The target is lectin-like isoform X1 from Euacanthomorphacea, possibly a single domain of that protein.

Target sequence: MIASRGSCNPGVALEGKYYQFFKGPKRVEDAEFFCQKNFPGGHLGSITSQHIHKEVMSMMMRESGTHTRTWVGGLRYLKTGRFVWLDESHWGYADWLSEEPNNTAGKEDCVELLGYGNGKFNDFTCWEPQAFICSYPV

The starting binder is an antibody Fv with a heavy chain (HC) and a light chain (LC): VH: QVQLQESGPGLVKPSETLSLTCAVSGYSISKPFRWGWIRQPPGKGLEWIGSIDDRGSTYYNPSLKSRVTISVDTSKNQFSLKLSSVTAADTAVYYCAGLTLLEGYSMNWGQGTLVTVSS VL: QSVLTQPPSVSAAPGQKVTISCSGSSSIIGRRKISWYQQLPGTAPKRLIWDNSKRPSGIPDRFSGSKSGTSATLGITGLQTGDEADYYCGTWGSNYQLVFGGGTKLEIK

In silico complex, binder last:
Amino acid sequence: MIASRGSCNPGVALEGKYYQFFKGPKRVEDAEFFCQKNFPGGHLGSITSQHIHKEVMSMMMRESGTHTRTWVGGLRYLKTGRFVWLDESHWGYADWLSEEPNNTAGKEDCVELLGYGNGKFNDFTCWEPQAFICSYPV
Amino acid sequence: QVQLQESGPGLVKPSETLSLTCAVSGYSISKPFRWGWIRQPPGKGLEWIGSIDDRGSTYYNPSLKSRVTISVDTSKNQFSLKLSSVTAADTAVYYCAGLTLLEGYSMNWGQGTLVTVSS
Amino acid sequence: QSVLTQPPSVSAAPGQKVTISCSGSSSIIGRRKISWYQQLPGTAPKRLIWDNSKRPSGIPDRFSGSKSGTSATLGITGLQTGDEADYYCGTWGSNYQLVFGGGTKLEIK
């Protein structure tokens, strides 16, 4: 099934990667290891353009019937206020919820897509189990 | 700042159980995180032993899995290592550490403690 | 044993440059972030490089990391006698395993 992408898989191919939604729930670390274990070159997915953002939200609606809080592969870079993607994609595009990232309580180092605002980015505690998106090269 | 300190007997007899404790300061071990153990035989490289998170979820090096138990004691803010049926090959410096993929929290190591397995 | 392979030793004179390699399969090196650790004699390892090429605060810019294909490389320029240490590459394998290379002893002659 995974080897036959685009015909049997529930996800979407975007810009050289295949993105898949999983209901989880899993903490960020658990979700990242899930993505790495189940897909060659797999990681929590990077949202690097408005087009990818729109398409993954559409995929989420198709697969689950709703938009839900969902882990992606963004991590706060040490204590610098900057972020990196776990899959080594360039961090440039972001669509933060108003006043984010704010590092609420000083321990919000991971990036989620919110279940509202058409999936606005929010920084959040990495330890909360949530739905997540894997991506892998095609 | 988070600090880790290993403690336990420095000498263990063959076939007995090696037992070490890591005291954590600067962070409540009941809060979400993953902790673990790494060892280094004298003059040799680093070997990951295993880890445990705040939920009690453990992962062990497959080569050691049958002999390893890692546990948490939240009342003492400590986690521990037990390695059963030791032999001379288990002589090593043992390090406790924060061991998480989430690099913003991880990679604090204790100073290490030598455990010698000898008659 | 180790899925990450390092040379056992390298040597160079003070002020020179050295590189230390860390080799593995493309499924390990090409798909996972590589860290480097420095272990001075009698001390615990400390992280020197993370995320293939990033330096934590306090690490001089004469230490550098890079990765391509099946190999990761630690570069050290302007060698000082205090750089004499063992150097390890490491990465997260599947199933929460932390995997280390065999280590490289750097001798300053």
């Amino acid at each position: 099934m995974i080897a036959s992408r685009g015909s049997c898989n529930p996800g979407v191919a975007l810009e050289g990667k295949y993105y898949q939604f999983f209901k989880g729930p899993k903490r960020v670390e658990d979700a990242e290891f899930f993505c790495q274990k189940n897909f060659p070159g797999g990681h929590l997915g990077s949202i690097t353009s408005q087009h990818i953002h729109k398409e993954v939200m559409s995929m989420m609606m198709r697969e689950s019937g709703t938009h839900t809080r969902t882990w992606v592969g963004g991590l706060r870079y040490l204590k610098t206020g900057r972020f990196v993607w776990l899959d080594e994609s360039h961090w440039g595009y972001a669509d933060w919820l108003s006043e984010e990232p704010n590092n609420t309580a000083g321990k919000e180092d991971c990036v989620e897509l919110l279940g509202y605002g058409n999936g606005k980015f929010n920084d959040f505690t990495c330890w909360e189990p949530q739905a997540f998106i894997c991506s892998y090269p095609v | 700042q988070v600090q880790l300190q290993e403690s336990g007997p420095g000498l263990v007899k063959p076939s007995e159980t090696l037992s070490l404790t890591c005291a954590v300061s600067g962070y409540s071990i009941s809060k979400p995180f993953r902790w673990g153990w790494i060892r280094q035989p004298p003059g040799k490289g680093l070997e990951w032993i295993g880890s445990i998170d705040d939920r009690g979820s453990t992962y062990y090096n497959p080569s050691l899995k049958s002999r390893v138990t890692i546990s948490v004691d939240t009342s003492k803010n400590q986690f521990s290592l037990k390695l059963s049926s030791v032999t001379a090959a288990d002589t090593a410096v043992y390090y406790c550490a924060g061991l998480t993929l989430l690099e913003g929290y991880s990679m604090n190591w204790g100073q290490g403690t030598l455990v010698t397995v000898s008659s | 044993q180790s899925v990450l392979t390092q040379p056992p030793s390298v040597s160079a004179a003070p002020g020179q440059k050295v590189t230390i390699s860390c080799s593995g399969s493309s499924s390990i090196i090409g798909r996972r972030k590589i860290s480097w650790y420095q272990q001075l004699p009698g001390t615990a390892p400390k992280r020197l490089i993370w995320d293939n090429s990033k330096r934590p605060s306090g690490i001089p810019d004469r230490f550098s990391g890079s990765k391509s294909g099946t190999s990761a490389t630690l570069g050290i320029t302007g060698l000082q006698t205090g750089d004499e240490a063992d150097y390890y590459c490491g990465t997260w394998g599947s199933n929460y395993q932390l995997v280390f290379g065999g280590g490289t002893k750097l001798e300053i002659k």

The site includes a helical stretch from Val28 to Lys37, preceded by Arg27, along with strands and loops between Leu75 and Glu88 and loops bearing Asp109, Cys126 and Trp127. Binder residues are marked HC or LC and numbered sequentially along each chain; unmarked residues are the target's. All structures and binding effects here are computed, not measured. Each round mutates the parent, the best design so far.

Problem 1. Comment on whether HC Arg34 to Phe with HC Leu101 to Ser favours or disfavours binding.

Solution. The pair strongly disfavours predicted binding. In the parent, HC Arg34 forms a salt bridge with Glu29, while HC Leu101 hydrogen-bonds to Glu29 through its backbone and rests against Glu29, Glu32 and Phe33. The variant cannot be placed reliably. Losing either the charge or the hydrophobic bulk could be responsible.

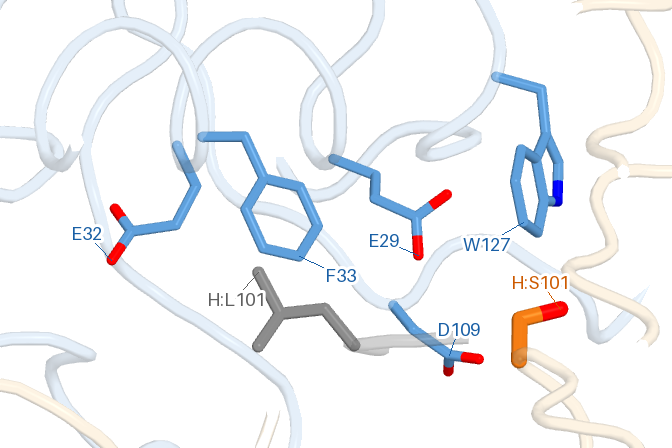
HC Leu101 to Ser, overlaid on the parent's pose near Glu29, Glu32 and Phe33, with the old side chain gray, the new orange and the target blue. Throughout, dashed lines are the polar contacts of just the one model drawn; only those that persist from model to model count as bonds in the text.

Problem 2. Does the variant with HC Leu101 to Ile and HC Leu102 to Phe retain less affinity than the parent?

Solution. Yes, it is predicted to retain less. HC Ile101 keeps the leucine's contacts. HC Phe102 still touches Val28 and Glu29 but trades Cys126 and Trp127 for Leu75 and Leu86. The ring may fit poorly, though this round cannot separate the mutations.

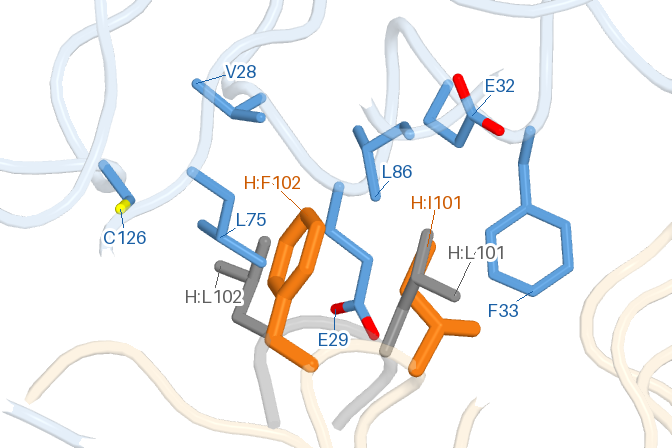
HC Leu101 to Ile and HC Leu102 to Phe, with Val28, Glu29, Phe33, Leu75, Leu86 and Cys126.

Problem 3. If I introduce LC Arg55 to Trp and LC Gly93 to Leu, does binding go down?

Solution. No, predicted binding goes up, and this becomes the parent. LC position 55 grazes Tyr77 before and Arg82 after, while LC position 93 only brushes Phe33 and Gln36 throughout. Elsewhere, HC Arg34 gains a salt bridge with Asp30, HC Pro32 reaches Arg27, and LC packing around Tyr77 and Leu78 rearranges. The benefit may be indirect, and neither mutation can yet be credited.

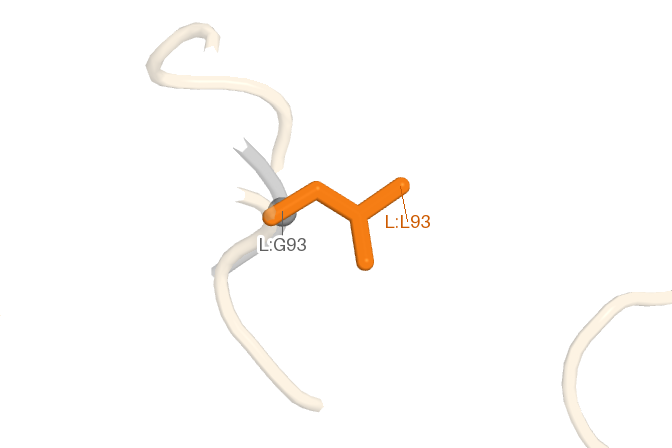
LC Gly93 to Leu, with no target residue close enough to draw.

Problem 4. Categorise HC Asp54 to Tyr with LC Arg31 to Lys: affinity-enhancing, affinity-reducing or affinity-neutral.

Solution. Strongly affinity-reducing, by prediction. In the parent, HC Asp54 pairs with Arg27, and LC Arg31 lies against Gly41 with a backbone hydrogen bond to His43. No dependable pose emerges for the variant. Replacing a salt-bridging acid with a bulky neutral ring is the likelier cause, but it is not tested alone.

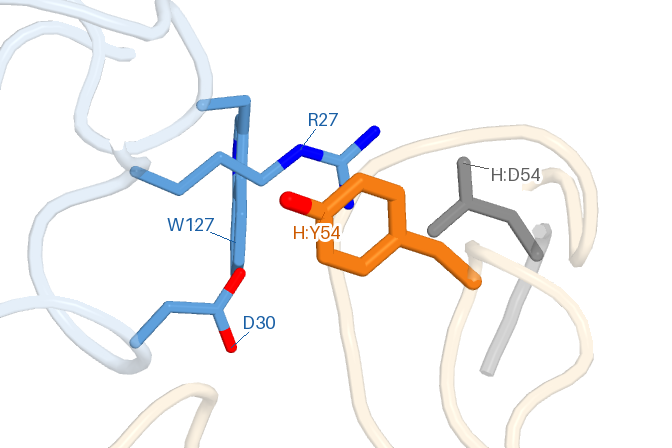
HC Asp54 to Tyr, overlaid on the parent's pose near Arg27, Asp30 and Trp127.

Problem 5. Does HC Glu103 to Leu render the binder less effective at binding the target?

Solution. No, it is predicted to be about equally effective, so the parent stays. Both side chains lean on Leu75 and Tyr77, suggesting that the charge is dispensable. A new backbone hydrogen bond with Leu78 appears, while HC Pro32 loses touch with Arg27.

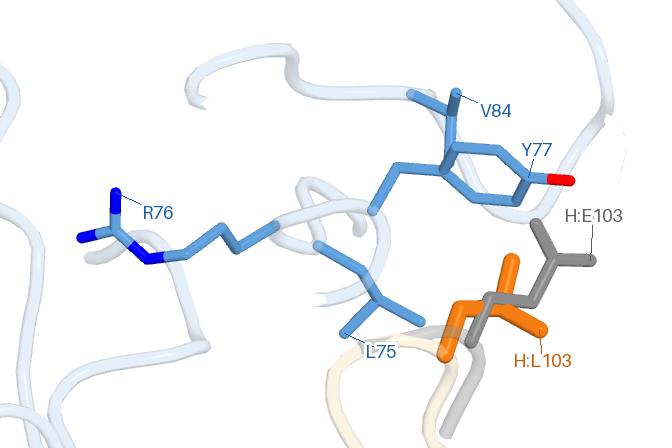
HC Glu103 to Leu beside Leu75, Arg76, Tyr77 and Val84.

Problem 6. Comment on whether LC Tyr96 to Leu favours or disfavours binding.

Solution. It strongly disfavours computed binding. Leucine preserves the packing on Phe33 but has no hydroxyl to hydrogen-bond with Asp30, and HC Arg34 also loses its bridge to that acid. Hydrophobic contact alone seems insufficient here.

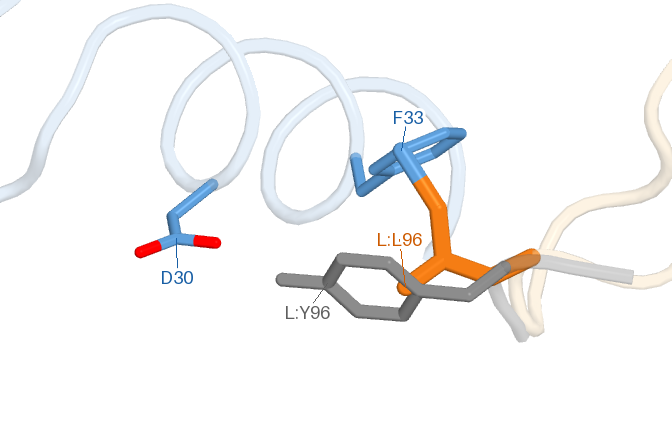
LC Tyr96 to Leu beside Asp30 and Phe33.

Problem 7. Does the variant with LC Trp55 to Asp and LC Tyr96 to Leu retain less affinity than the parent?

Solution. Yes, far less is predicted. LC Leu96 again keeps Phe33 and loses Asp30, while LC position 55 swaps a glancing contact with Arg82 for one with Leu78. Since LC Leu96 is very costly alone, little can be inferred about the aspartate.

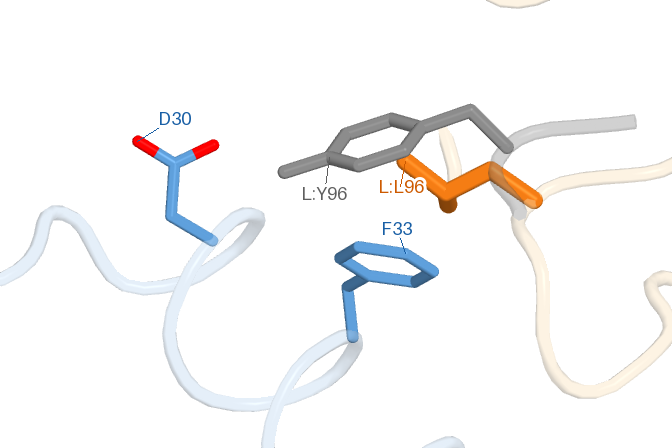
LC Tyr96 to Leu in the double mutant, with Asp30 and Phe33.

Problem 8. If I introduce HC Pro32 to Leu and LC Ser94 to Ile, does binding go down?

Solution. Yes, predicted binding drops steeply. HC Pro32 sits against Arg27 and Trp127, whereas leucine merely skims Glu29 and Cys126. LC Ile94 keeps Lys37 but loses Gln36. The binder shifts, taking HC Leu102 and HC Tyr105 off Trp127. Either mutation could contribute.

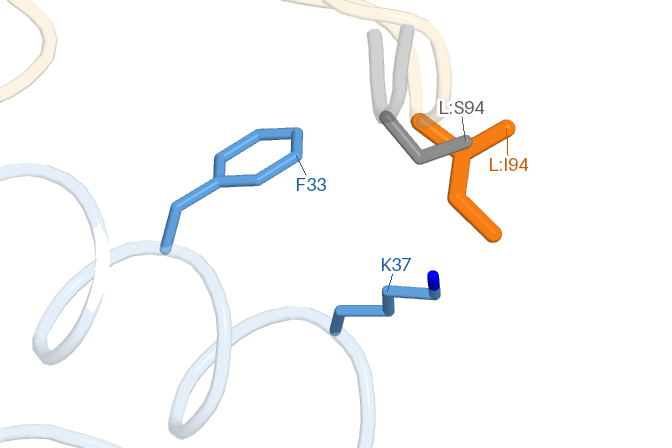
LC Ser94 to Ile near Phe33 and Lys37, with the parent overlaid on the new pose.

Problem 9. Categorise LC Trp55 to Arg: affinity-enhancing, affinity-reducing or affinity-neutral.

Solution. Affinity-reducing in the model. This reversion keeps LC Leu93, so it shows that the tryptophan contributes. The faint contact moves from Arg82 back to Tyr77, LC Ile49 leaves Leu78, and the bridge from HC Arg34 to Asp30 disappears. Tryptophan may help position its neighbours, since its direct contact explains little.

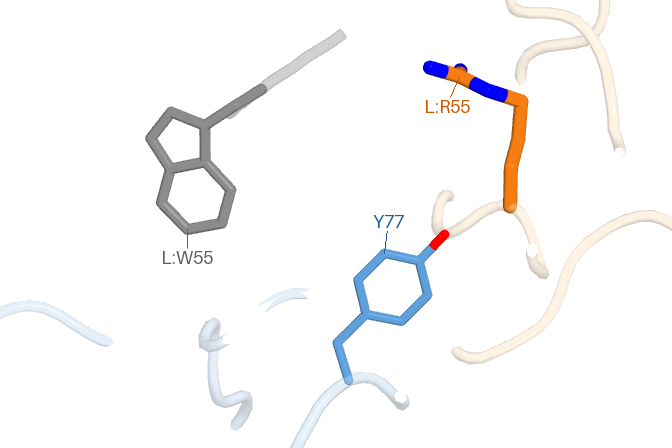
LC Trp55 to Arg near Tyr77, with the parent overlaid on the new pose.

Problem 10. Does HC Pro32 to Tyr render the binder less effective?

Solution. Yes, it is predicted to be less effective. Tyrosine loses Arg27 and hardly reaches Trp127. The pose moves, and HC Leu102 and HC Tyr105 again leave Trp127. Proline's compact, rigid ring probably shapes CDR-H1 to fit this surface.

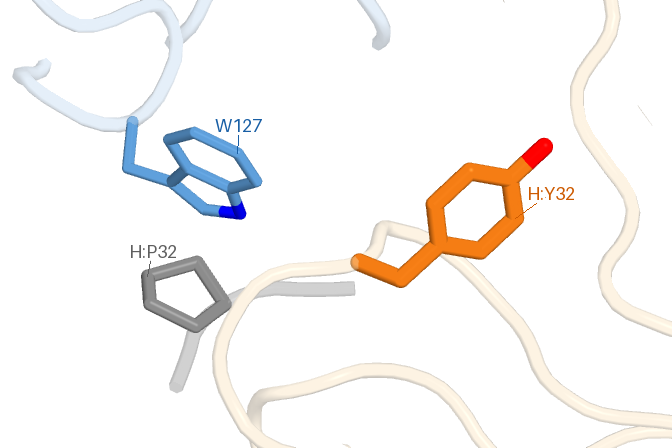
HC Pro32 to Tyr near Trp127, with the parent overlaid on the new pose.

Problem 11. Comment on whether LC Lys33 to Asn favours or disfavours binding.

Solution. It disfavours predicted binding. Lysine only grazes Glu88, whereas asparagine packs against it and hydrogen-bonds to the backbone of Leu86. These added contacts do not explain the decline.

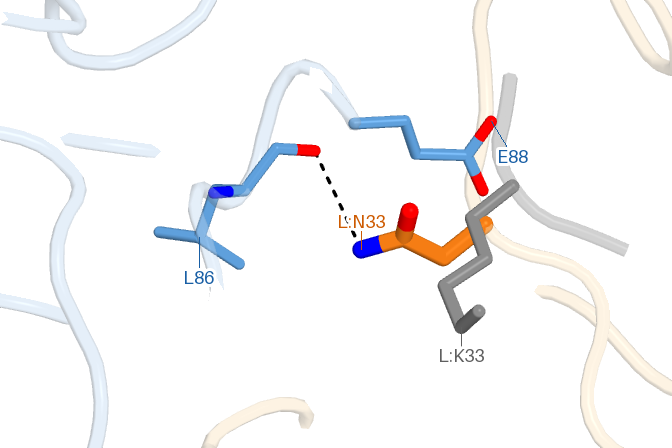
LC Lys33 to Asn beside Leu86 and Glu88.

Problem 12. Does the variant with HC Pro32 to Leu alone retain less affinity than the parent?

Solution. Yes, much less by computation. Leucine gives up Arg27 and Trp127 and finds no stable partner. The binder shifts, and HC Leu102 loses Cys126 and Trp127. This mutation could account for round 8 by itself, and it supports a structural role for proline.

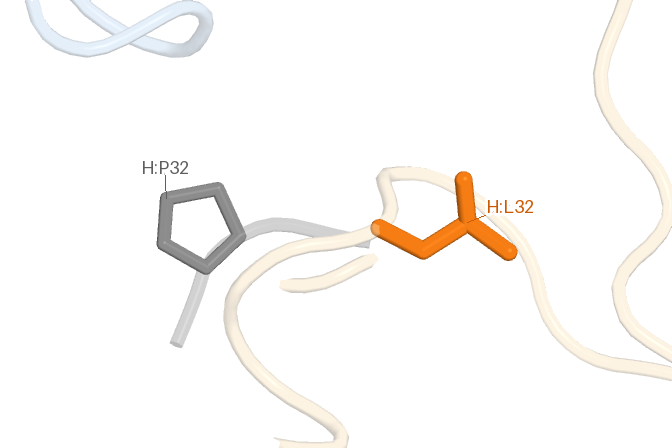
HC Pro32 to Leu, with the parent overlaid on the new pose and no target residue close enough to draw.

Problem 13. If I introduce LC Arg31 to Thr and LC Lys33 to Ile, does binding go down?

Solution. No, predicted binding holds roughly steady, and the parent stays. LC Thr31 loses Gly41 but keeps the backbone hydrogen bond to His43. LC Ile33 packs against Leu86 and Glu88. Neither positive charge appears essential, although the two mutations may offset each other.

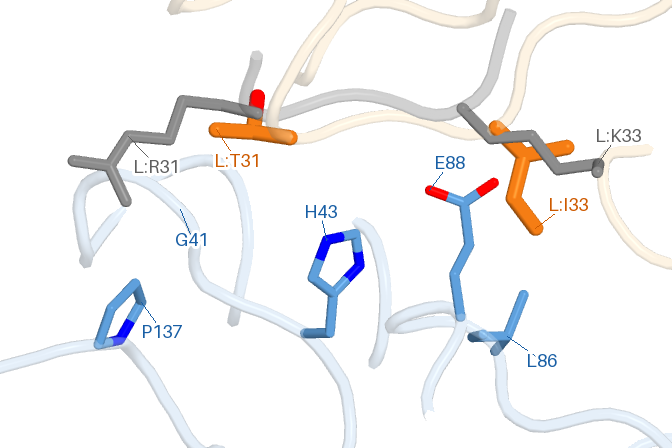
LC Arg31 to Thr and LC Lys33 to Ile, with Gly41, His43, Leu86 and Glu88.

Problem 14. Categorise HC Leu101 to Ile: affinity-enhancing, affinity-reducing or affinity-neutral.

Solution. It is predicted to be affinity-enhancing and becomes the parent. Isoleucine still packs on Glu29 and Phe33 but loses Glu32 and the backbone hydrogen bond, and HC Arg34 lets go of Asp30. HC Leu102 gains Val28, so the β-branched side chain may seat CDR-H3 better, though the contacts do not settle this. The result points to HC Phe102 as the likely liability in round 2, which used an earlier parent.

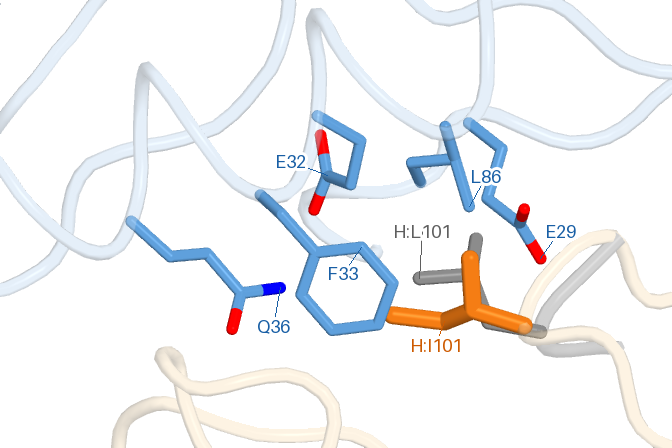
HC Leu101 to Ile near Glu29, Glu32, Phe33 and Gln36.

Problem 15. Does HC Arg55 to Ile render the binder less effective?

Solution. Yes, far less effective in the prediction. Arginine forms a salt bridge with Asp30 and lies against Arg27 despite their like charges. Isoleucine loses the bridge and scarcely meets Arg27, which HC Pro32 also leaves. Both length and charge probably matter.

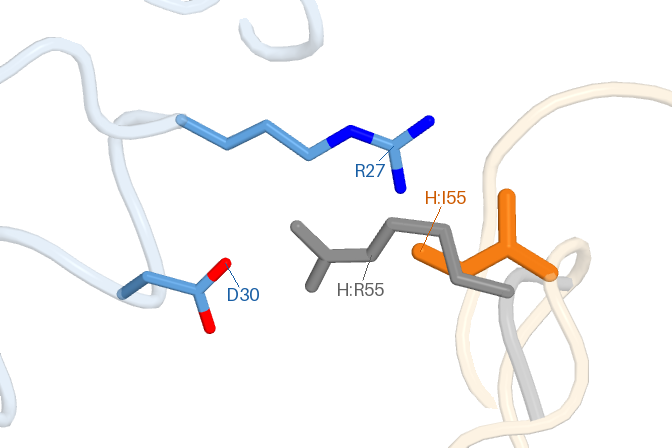
HC Arg55 to Ile beside Arg27 and Asp30.

The best design comes from round 14 and carries HC Leu101 to Ile, LC Arg55 to Trp and LC Gly93 to Leu. It is predicted to bind far better than the start, with a confidently modelled interface.

Final sequence: VH: QVQLQESGPGLVKPSETLSLTCAVSGYSISKPFRWGWIRQPPGKGLEWIGSIDDRGSTYYNPSLKSRVTISVDTSKNQFSLKLSSVTAADTAVYYCAGLTILEGYSMNWGQGTLVTVSS VL: QSVLTQPPSVSAAPGQKVTISCSGSSSIIGRRKISWYQQLPGTAPKRLIWDNSKWPSGIPDRFSGSKSGTSATLGITGLQTGDEADYYCGTWLSNYQLVFGGGTKLEIK

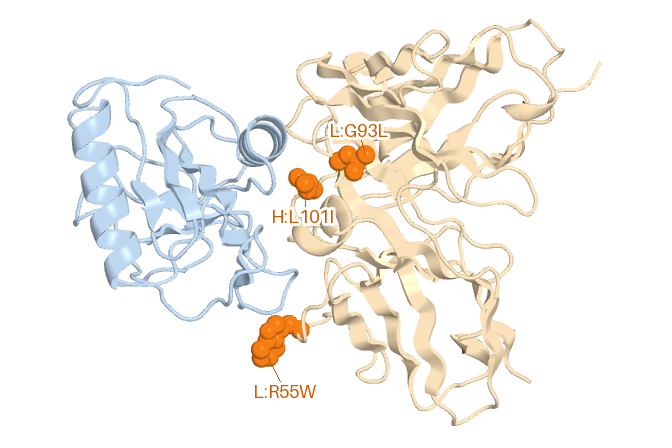
The final complex, with the target pale blue, the binder pale orange and the side chains that differ from the start as orange spheres.

Against this target, the predictions favour polar partners for Arg27, Glu29 and Asp30. The clearest cases are arginine at HC 55 and tyrosine at LC 96, both engaging Asp30. HC Arg34 and HC Asp54, which pair with Glu29 and Arg27, also look worth keeping, though each is changed only alongside another mutation.

For packing, the predictions favour isoleucine at HC 101 against Phe33, and proline at HC 32, probably with leucine at HC 102, against Trp127. At the rim they prefer tryptophan to arginine at LC 55, while the value of LC Leu93 alone is unknown. HC 103 tolerates leucine, and LC 31 and LC 33 tolerate threonine and isoleucine together. The changes to avoid are replacing Asp30's partners with aliphatic residues, putting larger side chains at HC 32, placing asparagine at LC 33 and, probably, introducing phenylalanine at HC 102.